Changing a nanobody against a cold-shock protein

The target is a cold-shock protein from Enterobacteriaceae.

Target sequence: MPGLIGYWKQFPTKDEYIKKHNMSKISCYSCGHEKFSDVGLIQVWDNHRRILCAKCKTTLFREED

Starting nanobody, numbered sequentially rather than by an antibody scheme: QVQLQESGGGLVQPGGSLRLSCAASGSISDILDEGWYRQVPGKERELVATILHNGVTLFADSARGRFTISRGNAKNTVYLQMNNLKPEDTAVYYCWSLLWSNLRDYTWGQGTQVTVSS

This is the structural model for those sequences.
């Protein structure tokens, strides 16, 4: 099983996500919602961020603070 | 609000096993991620294991291969199965949850002592 950082790195960056889905306006690929929440990887202060759809909670892309 | 209560700690010999439980009450539908930290006196709390809202389980290196984490069928209880325990696993174990309504702070239980000694 991958470690925590390995798991996080499986998600695209924001730019990779936009390119992968050919989006002109960033949205959730699963439900179309346009607002997001960022969540730490294993704790709230973690600079390895997961970006989730604010509606369906699908993990979409990663960011680093 | 969510309240968390740990149970299952105790004294065990090296190589033994323990199963910790974390019972949640209150607004449990608000729980996103859950997990376990532990703290050795004089040291910072450290992650042991987490189970994410999508069911993915992740472990600290010290726990990988020996511990498993799961949710009960009703989703109000999280279990930490600890196998092949070692003296360095001695700590107070805290369950935690991250609530969708407050992504900036964990909700913590009160802790349960695990002691691994011959």
């Amino acid at each position: 099983m991958p470690g925590l950082i390995g798991y996080w790195k499986q998600f695209p960056t924001k730019d990779e996500y936009i390119k992968k889905h050919n989006m002109s306006k960033i949205s959730c690929y699963s439900c179309g919602h346009e607002k997001f929440s960022d969540v730490g990887l294993i704790q709230v202060w973690d600079n390895h961020r997961r970006i989730l759809c604010a509606k369906c909670k699908t993990t979409l892309f990663r960011e680093e603070d | 609000q969510v309240q968390l209560q740990e149970s299952g700690g105790g004294l065990v010999q090296p190589g033994g096993s323990l199963r910790l439980s974390c019972a949640a009450s209150g607004s449990i539908s608000d729980i996103l991620d859950e997990g376990w930290y532990r703290q050795v006196p004089g040291k910072e709390r450290e992650l042991v294991a987490t189970i994410l809202h999508n069911g993915v389980t992740l472990f600290a290196d010290s726990a990988r291969g020996r511990f498993t984490i799961s949710r009960g069928n009703a989703k109000n209880t999280v279990y930490l199965q600890m196998n092949n325990l070692k003296p360095e696993d001695t700590a107070v174990y805290y369950c935690w949850s991250l609530l969708w309504s407050n992504l900036r702070d964990y909700t913590w239980g009160q802790g349960t002592q695990v002691t691994v000694s011959s």

Every structure and binding effect here is computed, not measured.

The first mutant combines I28T, L58Q and Y106R, and the starting design, our incumbent, remains the better predicted binder of the two. In CDR3, Tyr106 hydrogen-bonds to the backbone of target Ile42 and Gln43 and lies against Gln43 and Val44; arginine loses both links to Gln43. Binder position 58 still meets target Leu4 and Tyr7, and position 28 makes no lasting contact. The arginine is a plausible cause, but is not isolated.

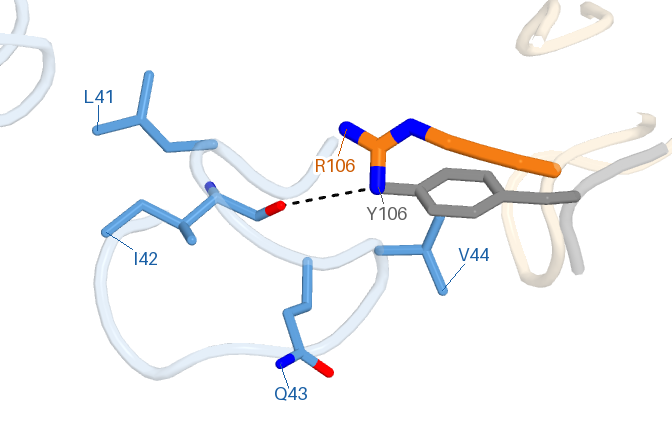
Y106R beside target Ile42, Gln43 and Val44, with the old side chain gray, the new one orange and target residues blue. Here and below, any dashes link polar atoms that lie close in one sampled model; the text follows the consensus of the predictions, so the two can differ.

Making just L58Q and Y106R is expected to lower affinity. Arg106 again gives up target Gln43, while Gln58 in CDR2 leaves target Tyr7 for Gly3 and a hydrogen bond to the Leu4 backbone. A loss therefore occurs without I28T.

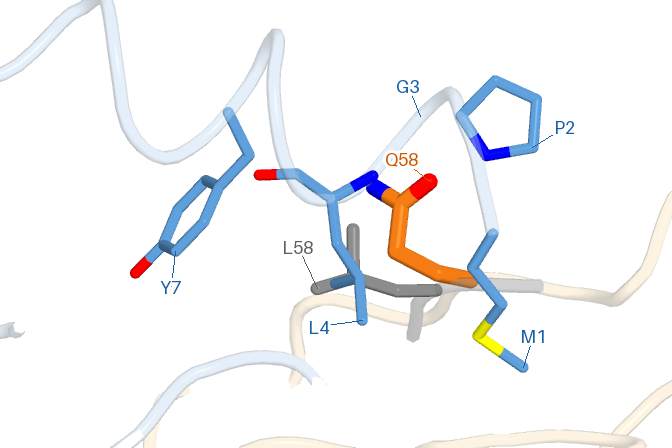
L58Q beside target Gly3, Leu4 and Tyr7.

Relative to the incumbent, N54D with Y106R leaves the predicted association about the same, and is not kept. Arg106 holds only its bond to the target Ile42 backbone, and CDR2 position 54 just grazes target Tyr7 either way. Asp54 may offset a cost of the arginine, though the contacts do not show how.

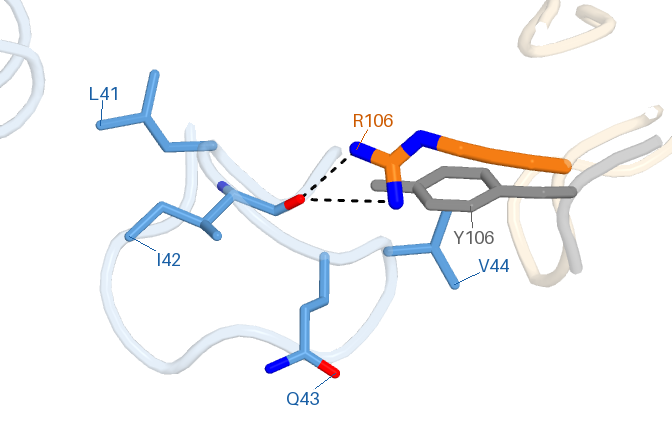
Y106R with target Leu41 through Val44.

For the mutant carrying N54D, L58Q and D105K, the computed result is a gain in binding, making it the incumbent. Asp54 now rests against target Tyr7 and hydrogen-bonds to it, a natural pairing of carboxylate and phenol. Gln58 lies along target Met1, Gly3 and Leu4, while CDR3 position 105 stays at the fringe of target Val44. The rearranged CDR2 contacts may explain the gain, but no single change can claim it.

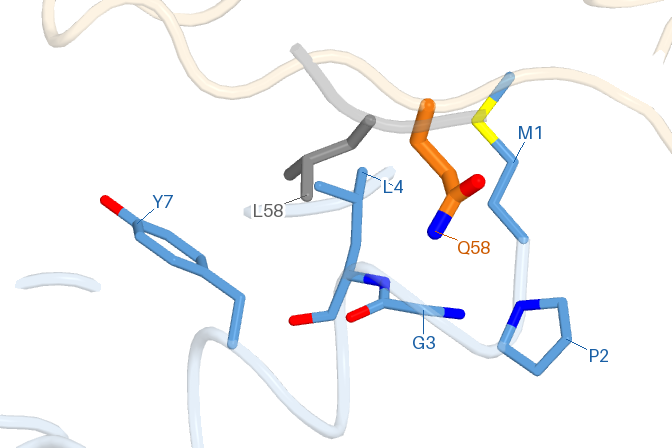
L58Q near target Met1, Gly3, Leu4 and Tyr7.

After L32I and Y106L, predicted binding is sharply reduced. Leu32 in CDR1 covers Val39 and Leu52 on the target's strands, whereas isoleucine, branching nearer the backbone, only brushes target Leu52. Leu106 keeps target Val44 but loses the bond to the Ile42 backbone. Two patches erode together, and either could account for the drop.

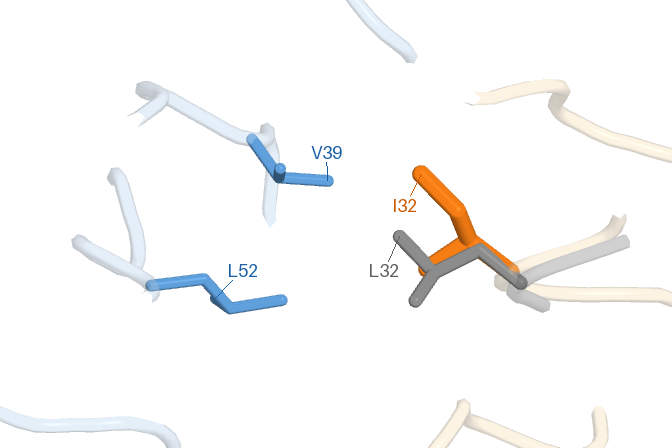
L32I beside target Val39 and Leu52.

Versus the incumbent, D33Y is predicted to bind far worse. Asp33 in CDR1 forms a salt bridge with target Arg50, and with tyrosine there the nanobody cannot be placed reliably on the target. This lone change marks Asp33 as important, probably for its charge, although the ring's bulk may also hurt.

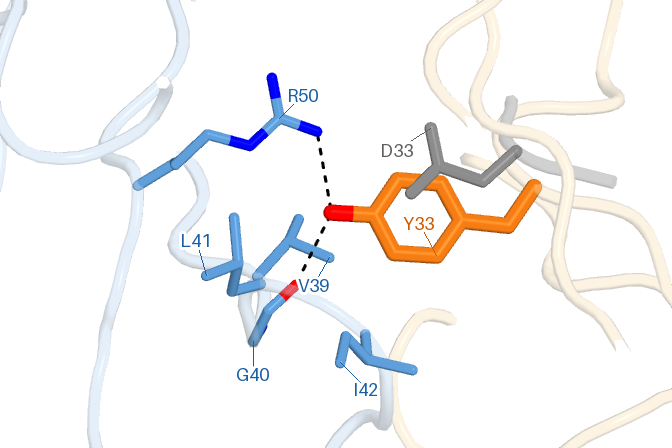
D33Y near target Val39, Ile42 and Arg50.

Between the mutant with H53Q, Q58F and L98I and the incumbent, the better predicted binder is the incumbent. In CDR2, Gln53 preserves histidine's bond to the target Lys57 backbone but not its contact with target Leu52, and Phe58 trades target Met1 for Tyr7. In CDR3, Ile98 settles against target Val39 and Val44, and Arg104 gains a salt bridge with target Asp38. These additions apparently fail to repay what is lost.

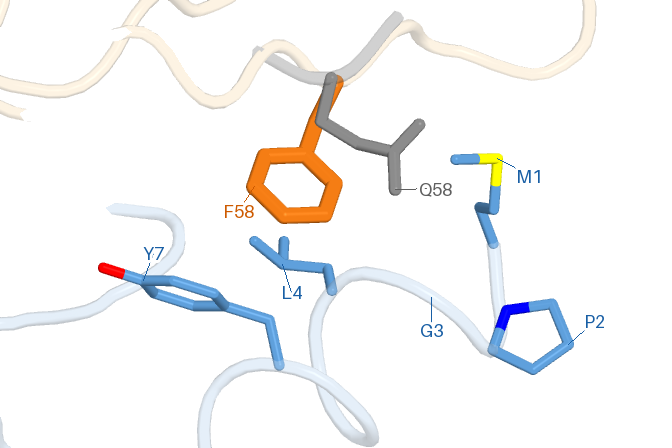
Q58F beside target Met1, Gly3, Leu4 and Tyr7.

V56H in the binder is expected to raise affinity, and it joins the incumbent. Both side chains at this CDR2 position lie against target Tyr7, and the neighbouring binder residues Leu52 and Asp54 actually shed some packing. Perhaps histidine's flat, polar ring suits the tyrosine better than valine's methyl groups do.

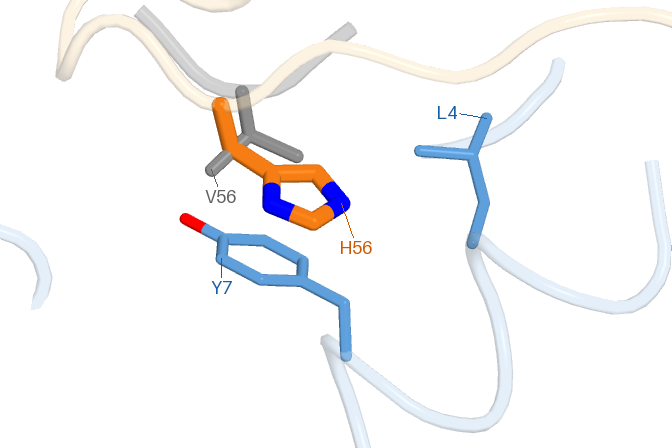
V56H beside target Leu4 and Tyr7.

Relative to the incumbent, T57S does not appreciably alter the modelled association, so Thr57 stays. Neither side chain at this CDR2 position holds on to the target, which fits a methyl group being dispensable. Binder Thr50 picks up target Leu4 without evident benefit.

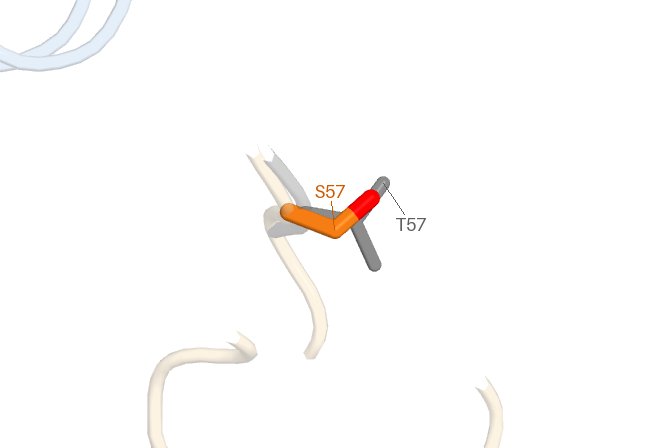
T57S, with no target residue near enough to draw.

For S29Y, L52I and H56V together, the computed result is a loss of binding. Binder Ile52 in CDR2 extends from target Tyr7 to Leu4 and Arg50, Val56 also reaches Leu4, and CDR1 position 29 still only skims target Lys57. Touching more of the target is evidently no guarantee of a gain, and undoing the helpful histidine is a likely contributor.

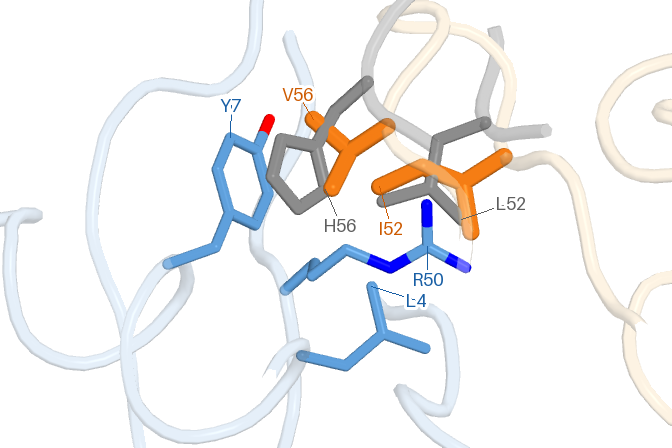
L52I and H56V among target Leu4, Tyr7 and Arg50.

After L32F and D54N, predicted binding falls steeply. Phe32 keeps target Leu52 but leaves Val39, and Asn54 still hydrogen-bonds to target Tyr7. Elsewhere, binder His53 loses target Leu52 and Lys57, and Tyr106 shifts its backbone bond from target Ile42 to Val44. Either the larger ring or the missing charge could be unsettling the loops; this pair cannot tell us which.

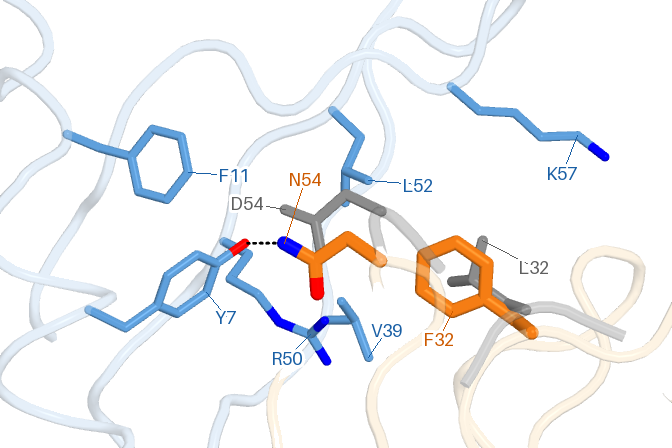
L32F and D54N with target Tyr7, Val39, Leu52 and Lys57.

Versus the incumbent, the mutant with L52F and L98D is expected to bind far worse. Binder Phe52 spreads from target Tyr7 onto Leu4, Leu41 and Arg50. Asp98, however, brings a charge near the nonpolar target Val39, and binder Tyr106 loses its packing against target Val44. Stripping water from an unpaired carboxylate is costly and may explain the result, as may crowding by the phenylalanine.

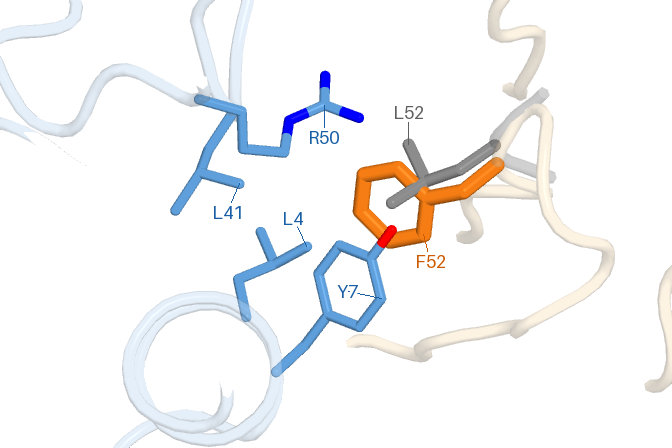
L52F among target Leu4, Tyr7, Leu41 and Arg50.

Of the D54Y mutant and the incumbent, the better predicted binder is the incumbent, by a wide margin. Tyr54 forfeits the hydrogen bond to target Tyr7 and merely grazes target Lys57 and Thr58, while binder His53 again loses its hold. Since that also happened in the mutant containing D54N, a small, acidic residue at 54 may help seat this part of CDR2.

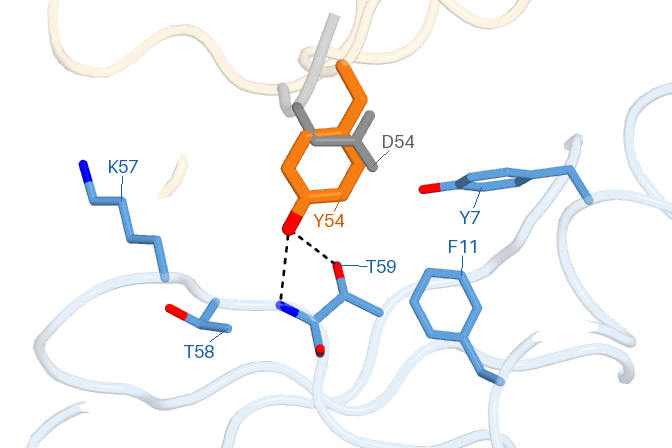
D54Y near target Tyr7, Lys57 and Thr58.

Combining D33I, F59Y and L103V is expected to lower affinity greatly. In the incumbent, Asp33 pairs with target Arg50, Leu103 in CDR3 covers target Val39, and Phe59 in CDR2 hardly reaches target Met1. The mutant yields no dependable bound structure, so its contacts cannot be read. Removing the salt bridge is the leading suspect, given D33Y.

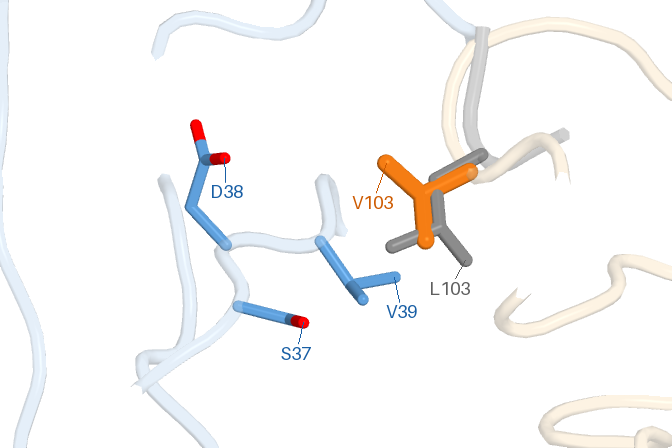
L103V beside target Ser37, Asp38 and Val39.

Relative to the incumbent, L32F with F59A strengthens the predicted association, and both changes are carried forward. Phe32 again touches target Leu52 without Val39, and Ala59 remains marginal to target Met1. Binder Thr50, Asp54 and Leu98 gain packing against target Leu4, Tyr7 and Val44 respectively, though His53 and Trp100 lose some. Credit cannot be divided, but Phe32 is clearly tolerated here, which points toward D54N in the earlier steep loss.

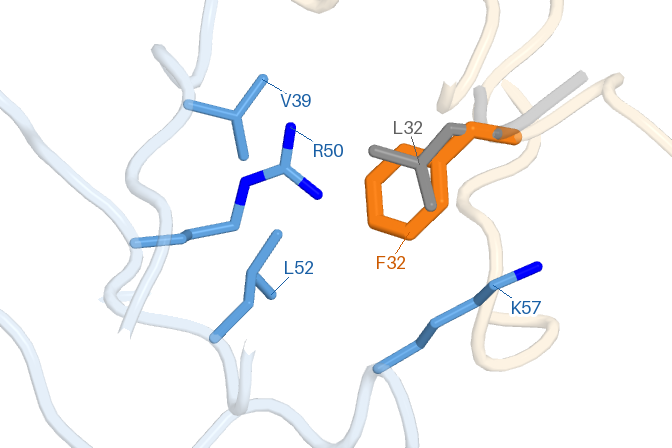
L32F near target Val39, Arg50, Leu52 and Lys57.

For Q58R, the computed result is weaker binding than the incumbent's. Arg58 keeps target Gly3 and Leu4 but loses Met1, and binder Thr50 slips off target Leu4. A long, positive side chain may fit poorly at the start of this target helix, where backbone amides already carry partial positive charge.

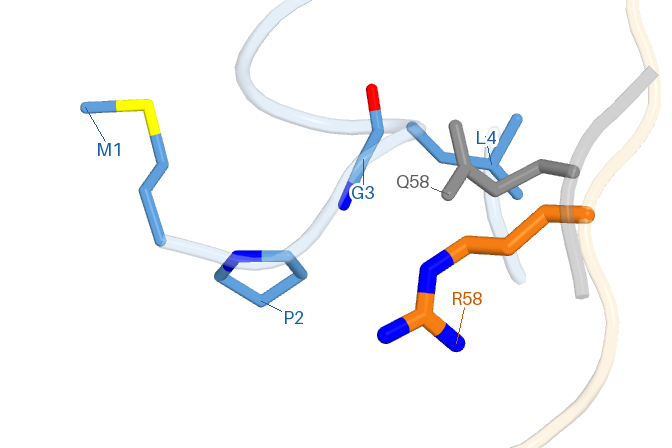
Q58R beside target Met1 through Leu4.

After H56V, predicted binding is reduced, so histidine stays. Valine still meets target Tyr7, and binder Trp100 and Tyr106 even gain contacts, so the contacts alone do not explain the loss. The preference for histidine now holds in both directions and in different backgrounds.

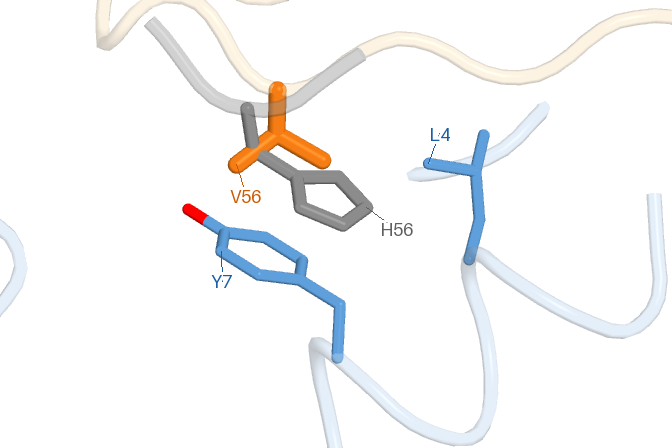
H56V beside target Leu4 and Tyr7.

Versus the incumbent, the mutant with F32Y, D33N and D54S is predicted to bind far worse. It replaces the partners of target Leu52, Arg50 and Tyr7 at once, and no trustworthy arrangement of the complex emerges. Asparagine has nearly aspartate's shape without its charge, so the result fits a need for an acid at 33, though the other changes may contribute.

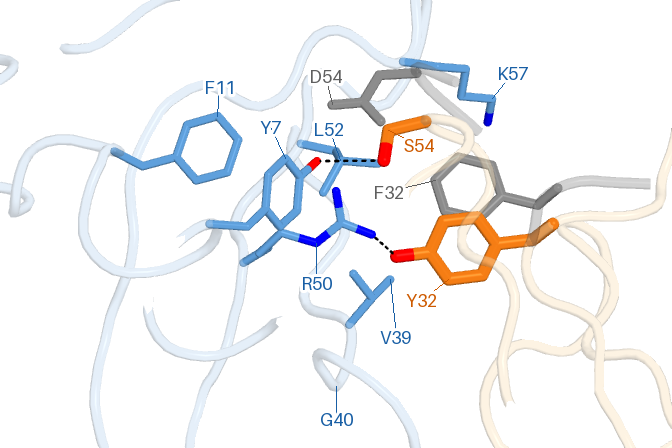
F32Y and D54S with target Tyr7, Arg50, Leu52 and Lys57.

The best design overall carries L32F, N54D, V56H, L58Q, F59A and D105K, and is predicted to bind far better than the start, with a confidently modelled interface.

Final sequence: QVQLQESGGGLVQPGGSLRLSCAASGSISDIFDEGWYRQVPGKERELVATILHDGHTQAADSARGRFTISRGNAKNTVYLQMNNLKPEDTAVYYCWSLLWSNLRKYTWGQGTQVTVSS

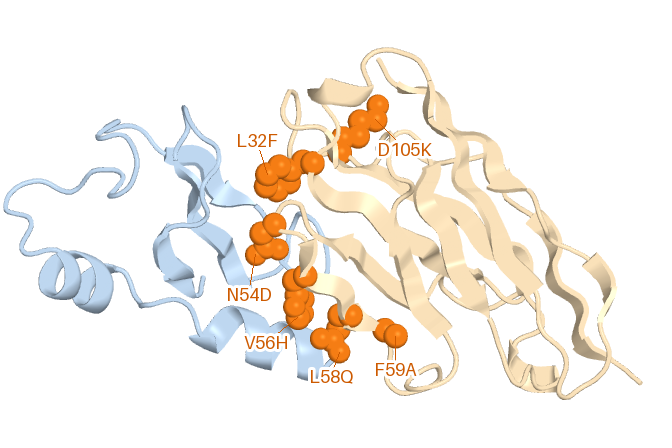
The whole final complex, with the target pale blue, the binder pale orange and side chains that differ from the start as orange spheres.

The predictions favor, most clearly, aspartate at binder position 33 facing target Arg50 and aspartate at 54 bonding to target Tyr7. Every mutant that removes either fares far worse. Around the target's N-terminal helix, they prefer histidine to valine at binder position 56, against Tyr7, and neutral glutamine to arginine at 58, against Met1, Gly3 and Leu4.

On the target's strands and nearby loops, the favored design uses hydrophobic side chains: leucine or phenylalanine at 32 against target Leu52, Trp100 against target Leu52, Ala54 and Lys57, Leu103 against target Val39, and Leu98 against target Val44. Binder Tyr106 adds packing and a bond to the target Ile42 backbone. These assignments are less certain, since none of these positions is changed alone.

The predictions argue against neutralizing either aspartate or putting a bulky ring in its place and, more tentatively, against a charge at 98 or replacing Tyr106. They give no reason to add contacts for their own sake, as several mutants touch more target residues yet are expected to bind less well.